# Nanobody recognition of a winged helix-turn-helix regulator

The target was a bacterial transcriptional regulator of the winged helix-turn-helix family, or possibly a single domain of one, and the binder was a nanobody (VHH) of 126 residues.

Target sequence: MRENGVVSIPAPTKPQLDAAARTFSLLATPVRLHLVALASEGEYDVGTLSELVGVSIATVSQHLSKLRLAGIISARREGRRQIYTVEDPHVIAMVEQILEHIAPDGTIAPDE

Starting nanobody sequence: EVQLVESGGGVVQPGGSLRLSCAASGFSLSLNIMYWYRQAAGIERELIASIMGEVTTYYVDSVKGRFTISRDNSENTMYLQMNSLRAEDTGLYYCAKLAKDVPASPGAPPSDMGVWGQGTLVTVSS

The site comprised helical surfaces of the target (H34 to E41, T48 to L52 and I92 to E100), the loop from G42 to D45, and strand residues between R76 and T85, followed by V86. Numbering is sequential along each chain and follows no antibody scheme. All structures and binding outcomes were computed, and none was measured.

In the starting model, nanobody L31 in CDR1 rested against target A37, L38 and E41, and M52 in CDR2 against target E51 and L52. In CDR3, P103 lay on target E78 and I83, while A104 formed a backbone-to-backbone hydrogen bond with target E43. Each trial mutated the best design so far, and only mutations from trials that improved on it were carried forward.

## CDR1 and the surrounding contacts

The first trial combined L31M and I33S in CDR1, and the variant was predicted to bind worse than the starting design. L31 had added a backbone hydrogen bond with target Y44 to its helical packing, whereas I33 had only grazed target Y44 and T48. The variant could not be placed confidently on the target. Loss of the leucine was a plausible cause, although the mutations were not separated.

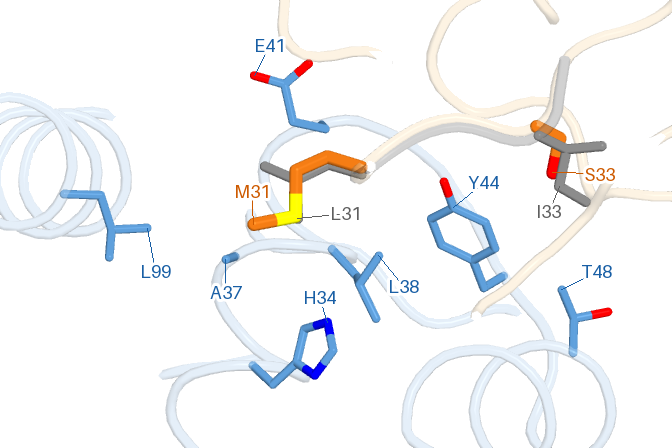
L31M and I33S, laid onto the earlier design's pose near target A37, L38, E41 and Y44, with old side chains in gray, new ones in orange and target residues in blue. Throughout, dashed lines are the polar contacts of just the one model drawn; the text goes by what most predictions agree on, which may be fewer bonds.

Predicted binding by the L31Y variant trailed that of the starting design. No reliable pose emerged with tyrosine in place of the leucine that had packed against target A37, L38 and E41. A rigid ring with a polar hydroxyl may have been too large for this patch.

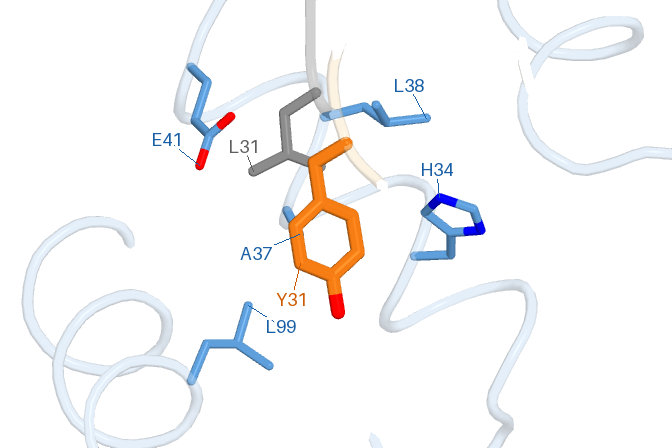
L31Y beside target H34, A37, L38 and E41.

According to the model, T56Y in CDR2 together with P103K in CDR3 weakened the interface. T56 had made glancing contact with target E51, and P103 had packed against target E78 and I83. Lysine might in principle have paired with E78, but the variant's pose was too uncertain to show such a pairing, and neither mutation could be blamed alone.

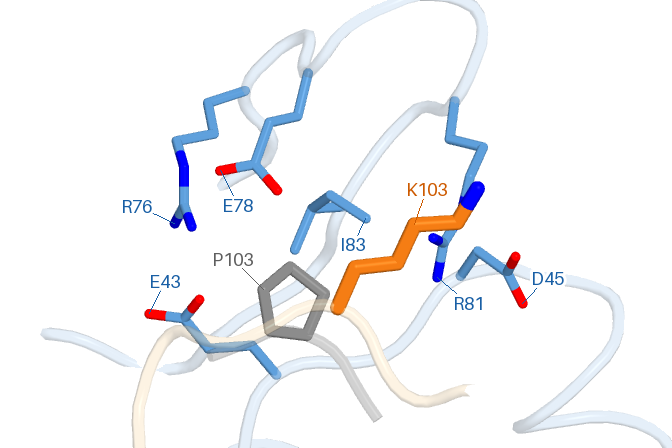
P103K, laid onto the earlier design's pose, with target E43, E78, R81 and I83.

Compared with the starting design, L31F was predicted to bind worse. The leucine's packing on the target helix again gave way to an unresolved pose. Because phenylalanine lacks the hydroxyl of tyrosine, the result suggested that the size or flat shape of the ring was itself a difficulty.

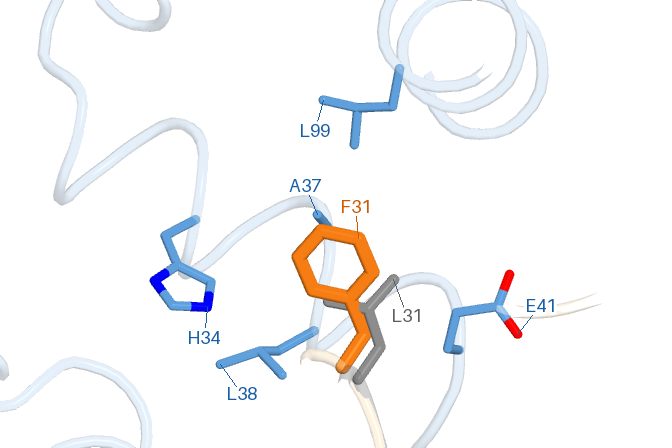
L31F beside target H34, A37, L38 and E41.

Computed binding by the CDR3 variant K100T fell short of that of the starting design. The lysine had only brushed target S40, E41 and E43, yet the threonine variant lacked a dependable pose. A long, positively charged side chain may have suited this acidic stretch even without close packing.

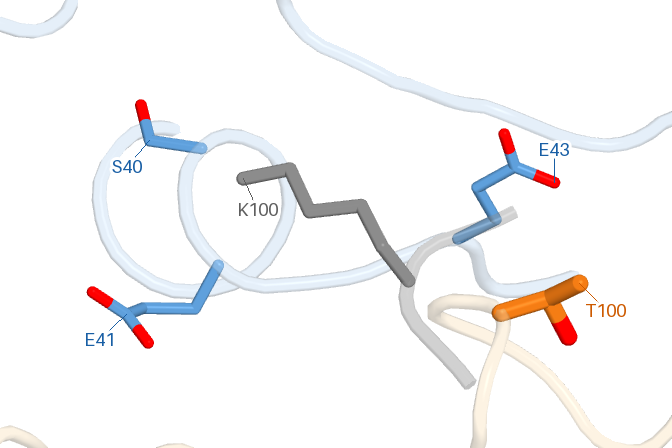
K100T, laid onto the earlier design's pose, with target S40, E41 and E43.

The model indicated that L31V also weakened the interface. Valine preserved hydrophobic character, but no trustworthy pose showed it taking over the contacts with target A37, L38 and E41. It is shorter than leucine and branches nearer the backbone. With both larger and smaller replacements disfavored, position 31 appeared to depend on the particular reach and shape of leucine.

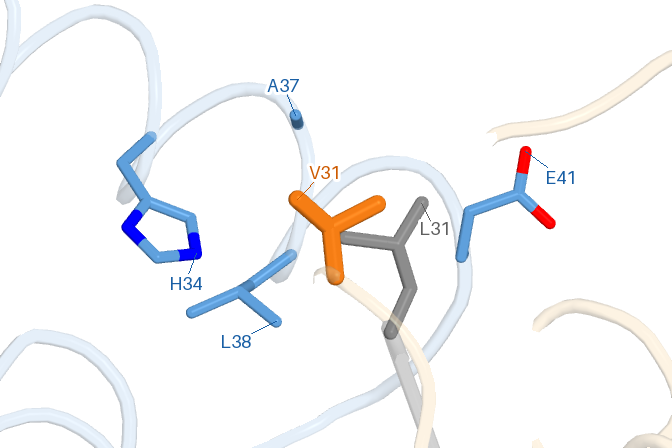
L31V beside target H34, A37, L38 and E41.

Against the starting design, S28R in CDR1 was predicted to bind better. Serine had made no persistent contact, whereas arginine reached target L99 and packed against it. The long side chain probably extended the interface onto this helix, where target E96 and E100 also offered a compatible charge. S28R was carried forward.

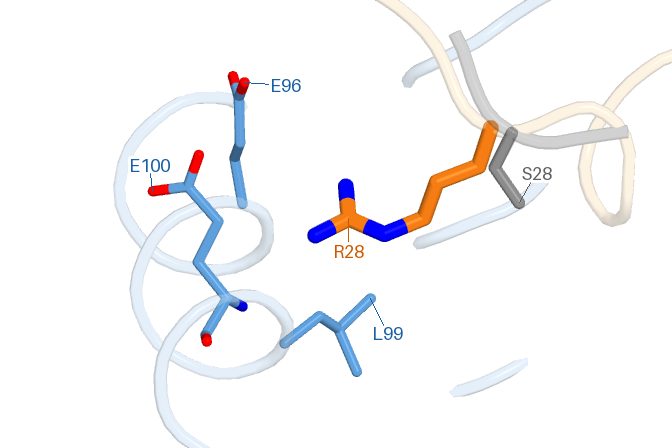
S28R with target E96, L99 and E100.

## The central acidic stretch and adjoining strands

Predicted binding by the K100R variant surpassed that of the best design so far. In the S28R background, K100 formed a hydrogen bond to the backbone of target S40, and arginine kept that bond, so the contacts did not explain the gain. The guanidinium group may have helped by offering more hydrogen-bond donors while preserving length and charge. K100R was retained alongside S28R.

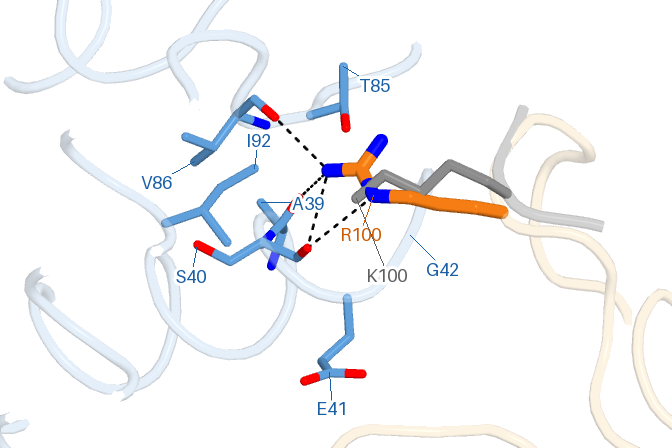
K100R with target S40, E41, T85 and V86.

In the model, N32V in CDR1 combined with K97N in CDR3 greatly weakened the interface. N32 had been hydrogen-bonded to target E41, which K97 had touched lightly, and the variant had no well-defined pose. A valine side chain cannot form that bond, and asparagine lacks the charge of lysine. Either mutation, or both, may therefore have left the glutamate less well matched.

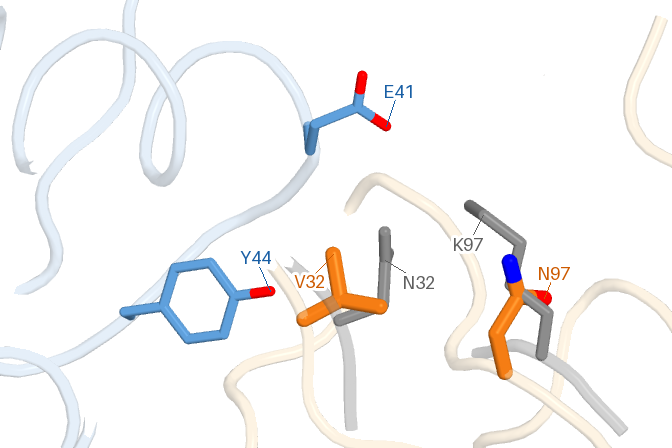
N32V and K97N with target E41 and Y44.

Relative to the best design so far, P103V was predicted to bind about equally well. Proline packed against target I83 in this background, and valine did the same. The strand contact seemed to accept either compact, nonpolar side chain, and the mutation was not adopted from this trial.

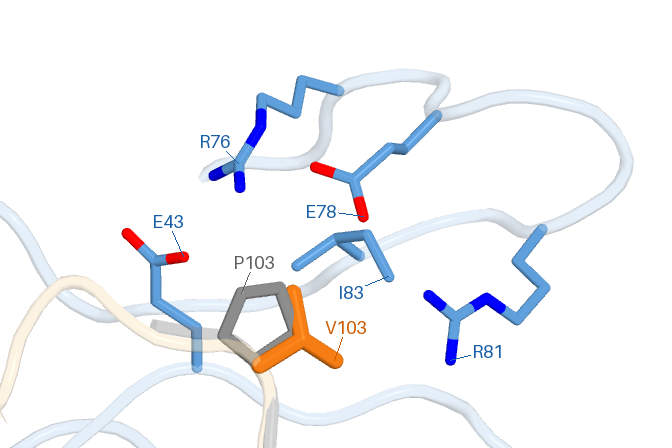
P103V with target E43, E78, R81 and I83.

Modelled binding by a variant carrying N32R, M52A, E54D and P103I fell far below that of the best design so far. These mutations altered the residues that had bonded to target E41 (N32), packed against target E51 and L52 (M52), and rested on target I83 (P103). E54 in CDR2 had no stable contact. The variant could not be positioned reliably. Loss of the asparagine bond or of the methionine's nonpolar surface was a reasonable explanation, but neither was isolated.

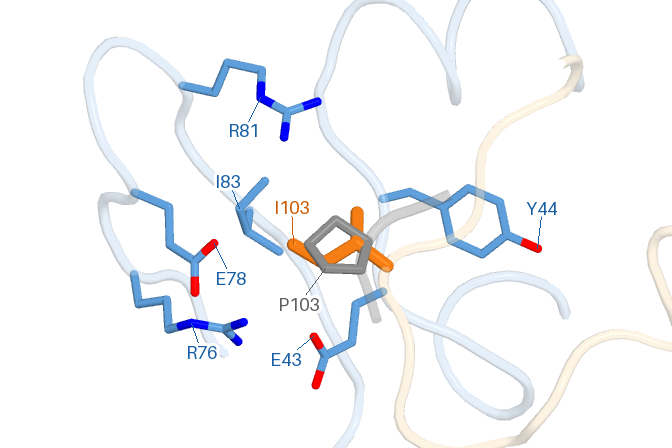
P103I with target E43, Y44, E78 and I83.

The CDR3 mutation D101N left the predicted strength of the interface essentially unchanged. Aspartate and asparagine both skimmed target E43 and R76, suggesting that charge mattered little at this peripheral position. Elsewhere, nanobody M52 lost its packing against target E51 without an evident net cost. The best design so far remained as it was.

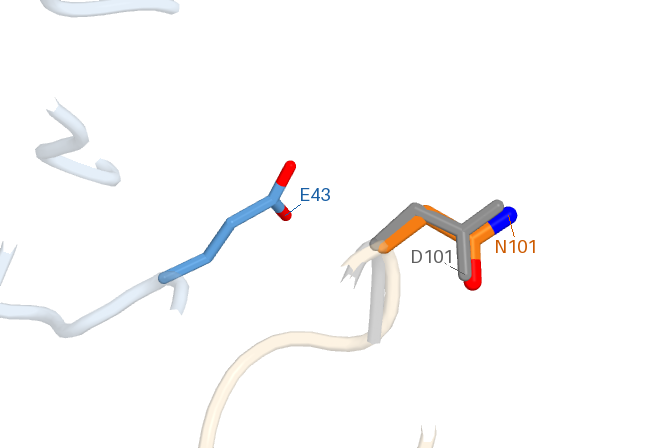
D101N beside target E43.

With N32F and R100V together, the nanobody was predicted to bind far worse than the best design so far. N32 had bonded to target E41 and R100 to the backbone of target S40. Neither hydrophobic side chain could supply such a bond, and no credible pose was obtained. The result was consistent with a need for hydrogen-bond donors at the end of this target helix, although the share of each mutation was unknown.

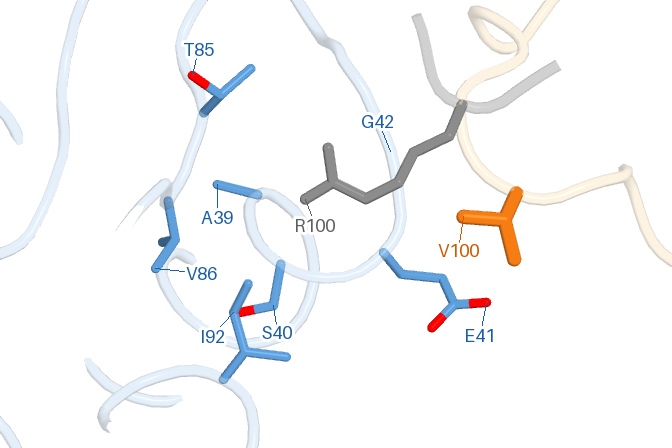
R100V with target S40, E41, T85 and V86.

Computed binding by the L31F, M52V, R100G and P103K variant lagged far behind that of the best design so far. The original residues had provided packing on the target helices (L31 and M52), the bond to target S40 (R100) and contact with target I83 (P103). The variant's placement was uncertain. L31F had already been unfavorable alone, and disturbing the other contacts at the same time probably compounded the loss.

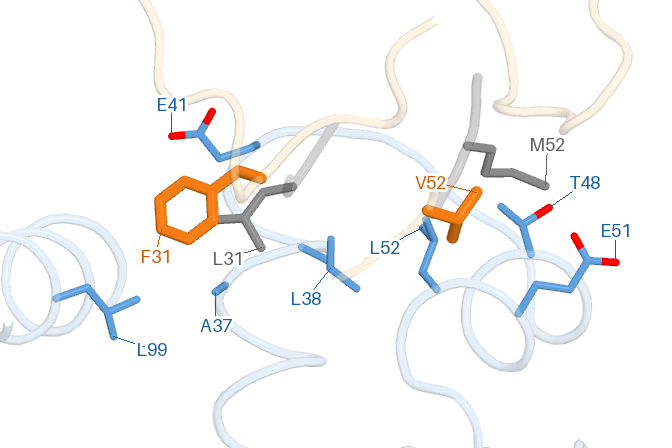
L31F and M52V with target A37, L38, E41, E51 and L52.

## The CDR3 loop and the CDR2 edge

The model indicated that P103V with P106I, both in CDR3, strengthened the interface. V103 kept the packing against target I83 and added target E43, while nanobody T56 gained a hydrogen bond to target E51. Position 106 had no lasting contact before or after. Since P103V alone had been neutral in the same background, the gain appeared to require P106I, by itself or in concert with the valine. Removing the proline constraints may have let the loop settle differently. Both mutations were carried forward.

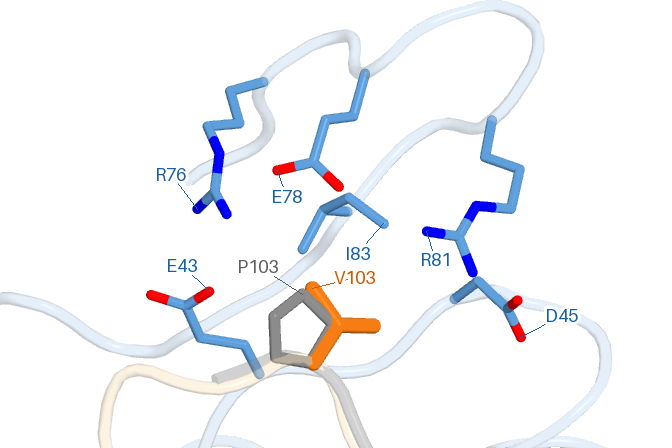
P103V with target E43, D45, E78 and I83.

Compared with the best design so far, V102K in CDR3 was expected to bind about as well. Both side chains made only marginal contact with target E43, and lysine formed no salt bridge. Adding positive charge near an acidic surface was apparently insufficient in itself, and valine was kept.

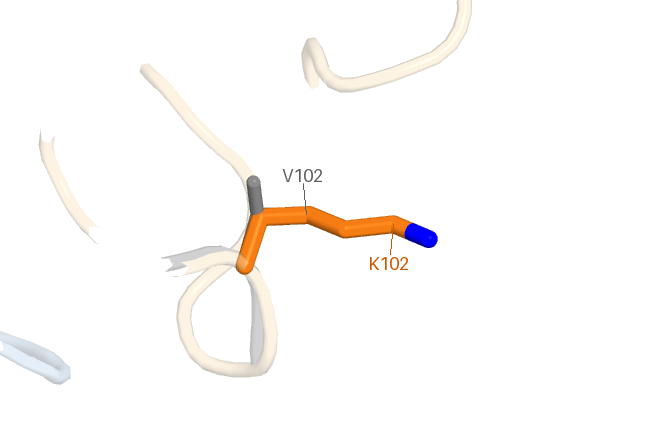
V102K, with no target residue close enough to be drawn.

Predicted binding by the G53N, D101N, A108Q and G114D variant exceeded that of the best design so far. In CDR2, G53 had scarcely touched target L52, whereas N53 formed a hydrogen bond to the backbone of target E51. In CDR3, position 101 remained at the fringe of target E43, and positions 108 and 114 had no consistent contact in either form. The new bond was the most visible explanation, and D101N had earlier been neutral alone, but no variant isolated G53N. All four mutations were retained.

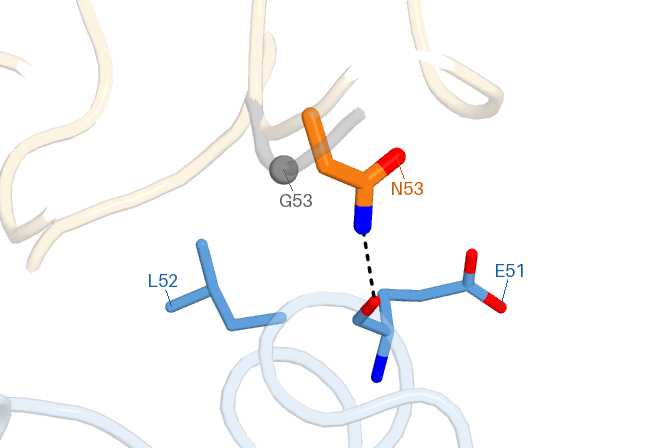
G53N with target E51 and L52.

## The assembled interface

The best design overall carried S28R, G53N, K100R, D101N, P103V, P106I, A108Q and G114D. It was predicted to bind far better than the starting nanobody, and its interface was modelled with confidence.

Final nanobody sequence: EVQLVESGGGVVQPGGSLRLSCAASGFRLSLNIMYWYRQAAGIERELIASIMNEVTTYYVDSVKGRFTISRDNSENTMYLQMNSLRAEDTGLYYCAKLARNVVASIGQPPSDMDVWGQGTLVTVSS

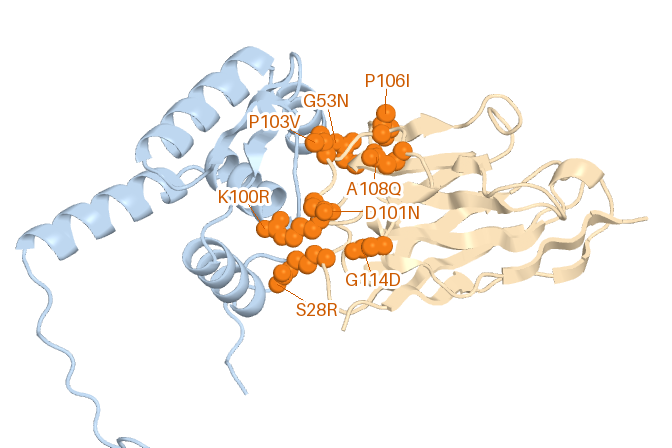
The whole final complex, with the target in pale blue, the nanobody in pale orange and the side chains that differ from the start as orange spheres.

The predictions favored a binder that met this acidic site with closely fitted nonpolar side chains and well-placed hydrogen-bond donors. In CDR1, they favored leucine at position 31, packed against target A37, L38 and E41 with a backbone hydrogen bond to target Y44, and asparagine at 32, bonded to target E41. Arginine suited position 28, where in the final model it lay against target L99 and formed a salt bridge with target E96.

In CDR3, arginine was preferred at position 100, where it bonded to the backbone of target S40 and V86 and packed against target E41. Position 103 accepted a compact nonpolar residue, with valine contacting target E43, Y44 and I83. A104, which was never varied, kept its backbone pairing with target E43 and rested on target Y44. In CDR2, the favored arrangement placed methionine at 52 against target E51 and L52, with the polar N53 and T56 both bonded to target E51.

The predictions argued against aromatic or shorter side chains at position 31 and against a short, uncharged residue at 100. Replacing N32, shortening M52 and placing lysine at 103 were also disfavored, although only in combination with other mutations. Charge changes at the peripheral positions 101 and 102 made little difference alone, and positive charge was most clearly favored where a long side chain could reach the target and engage it directly.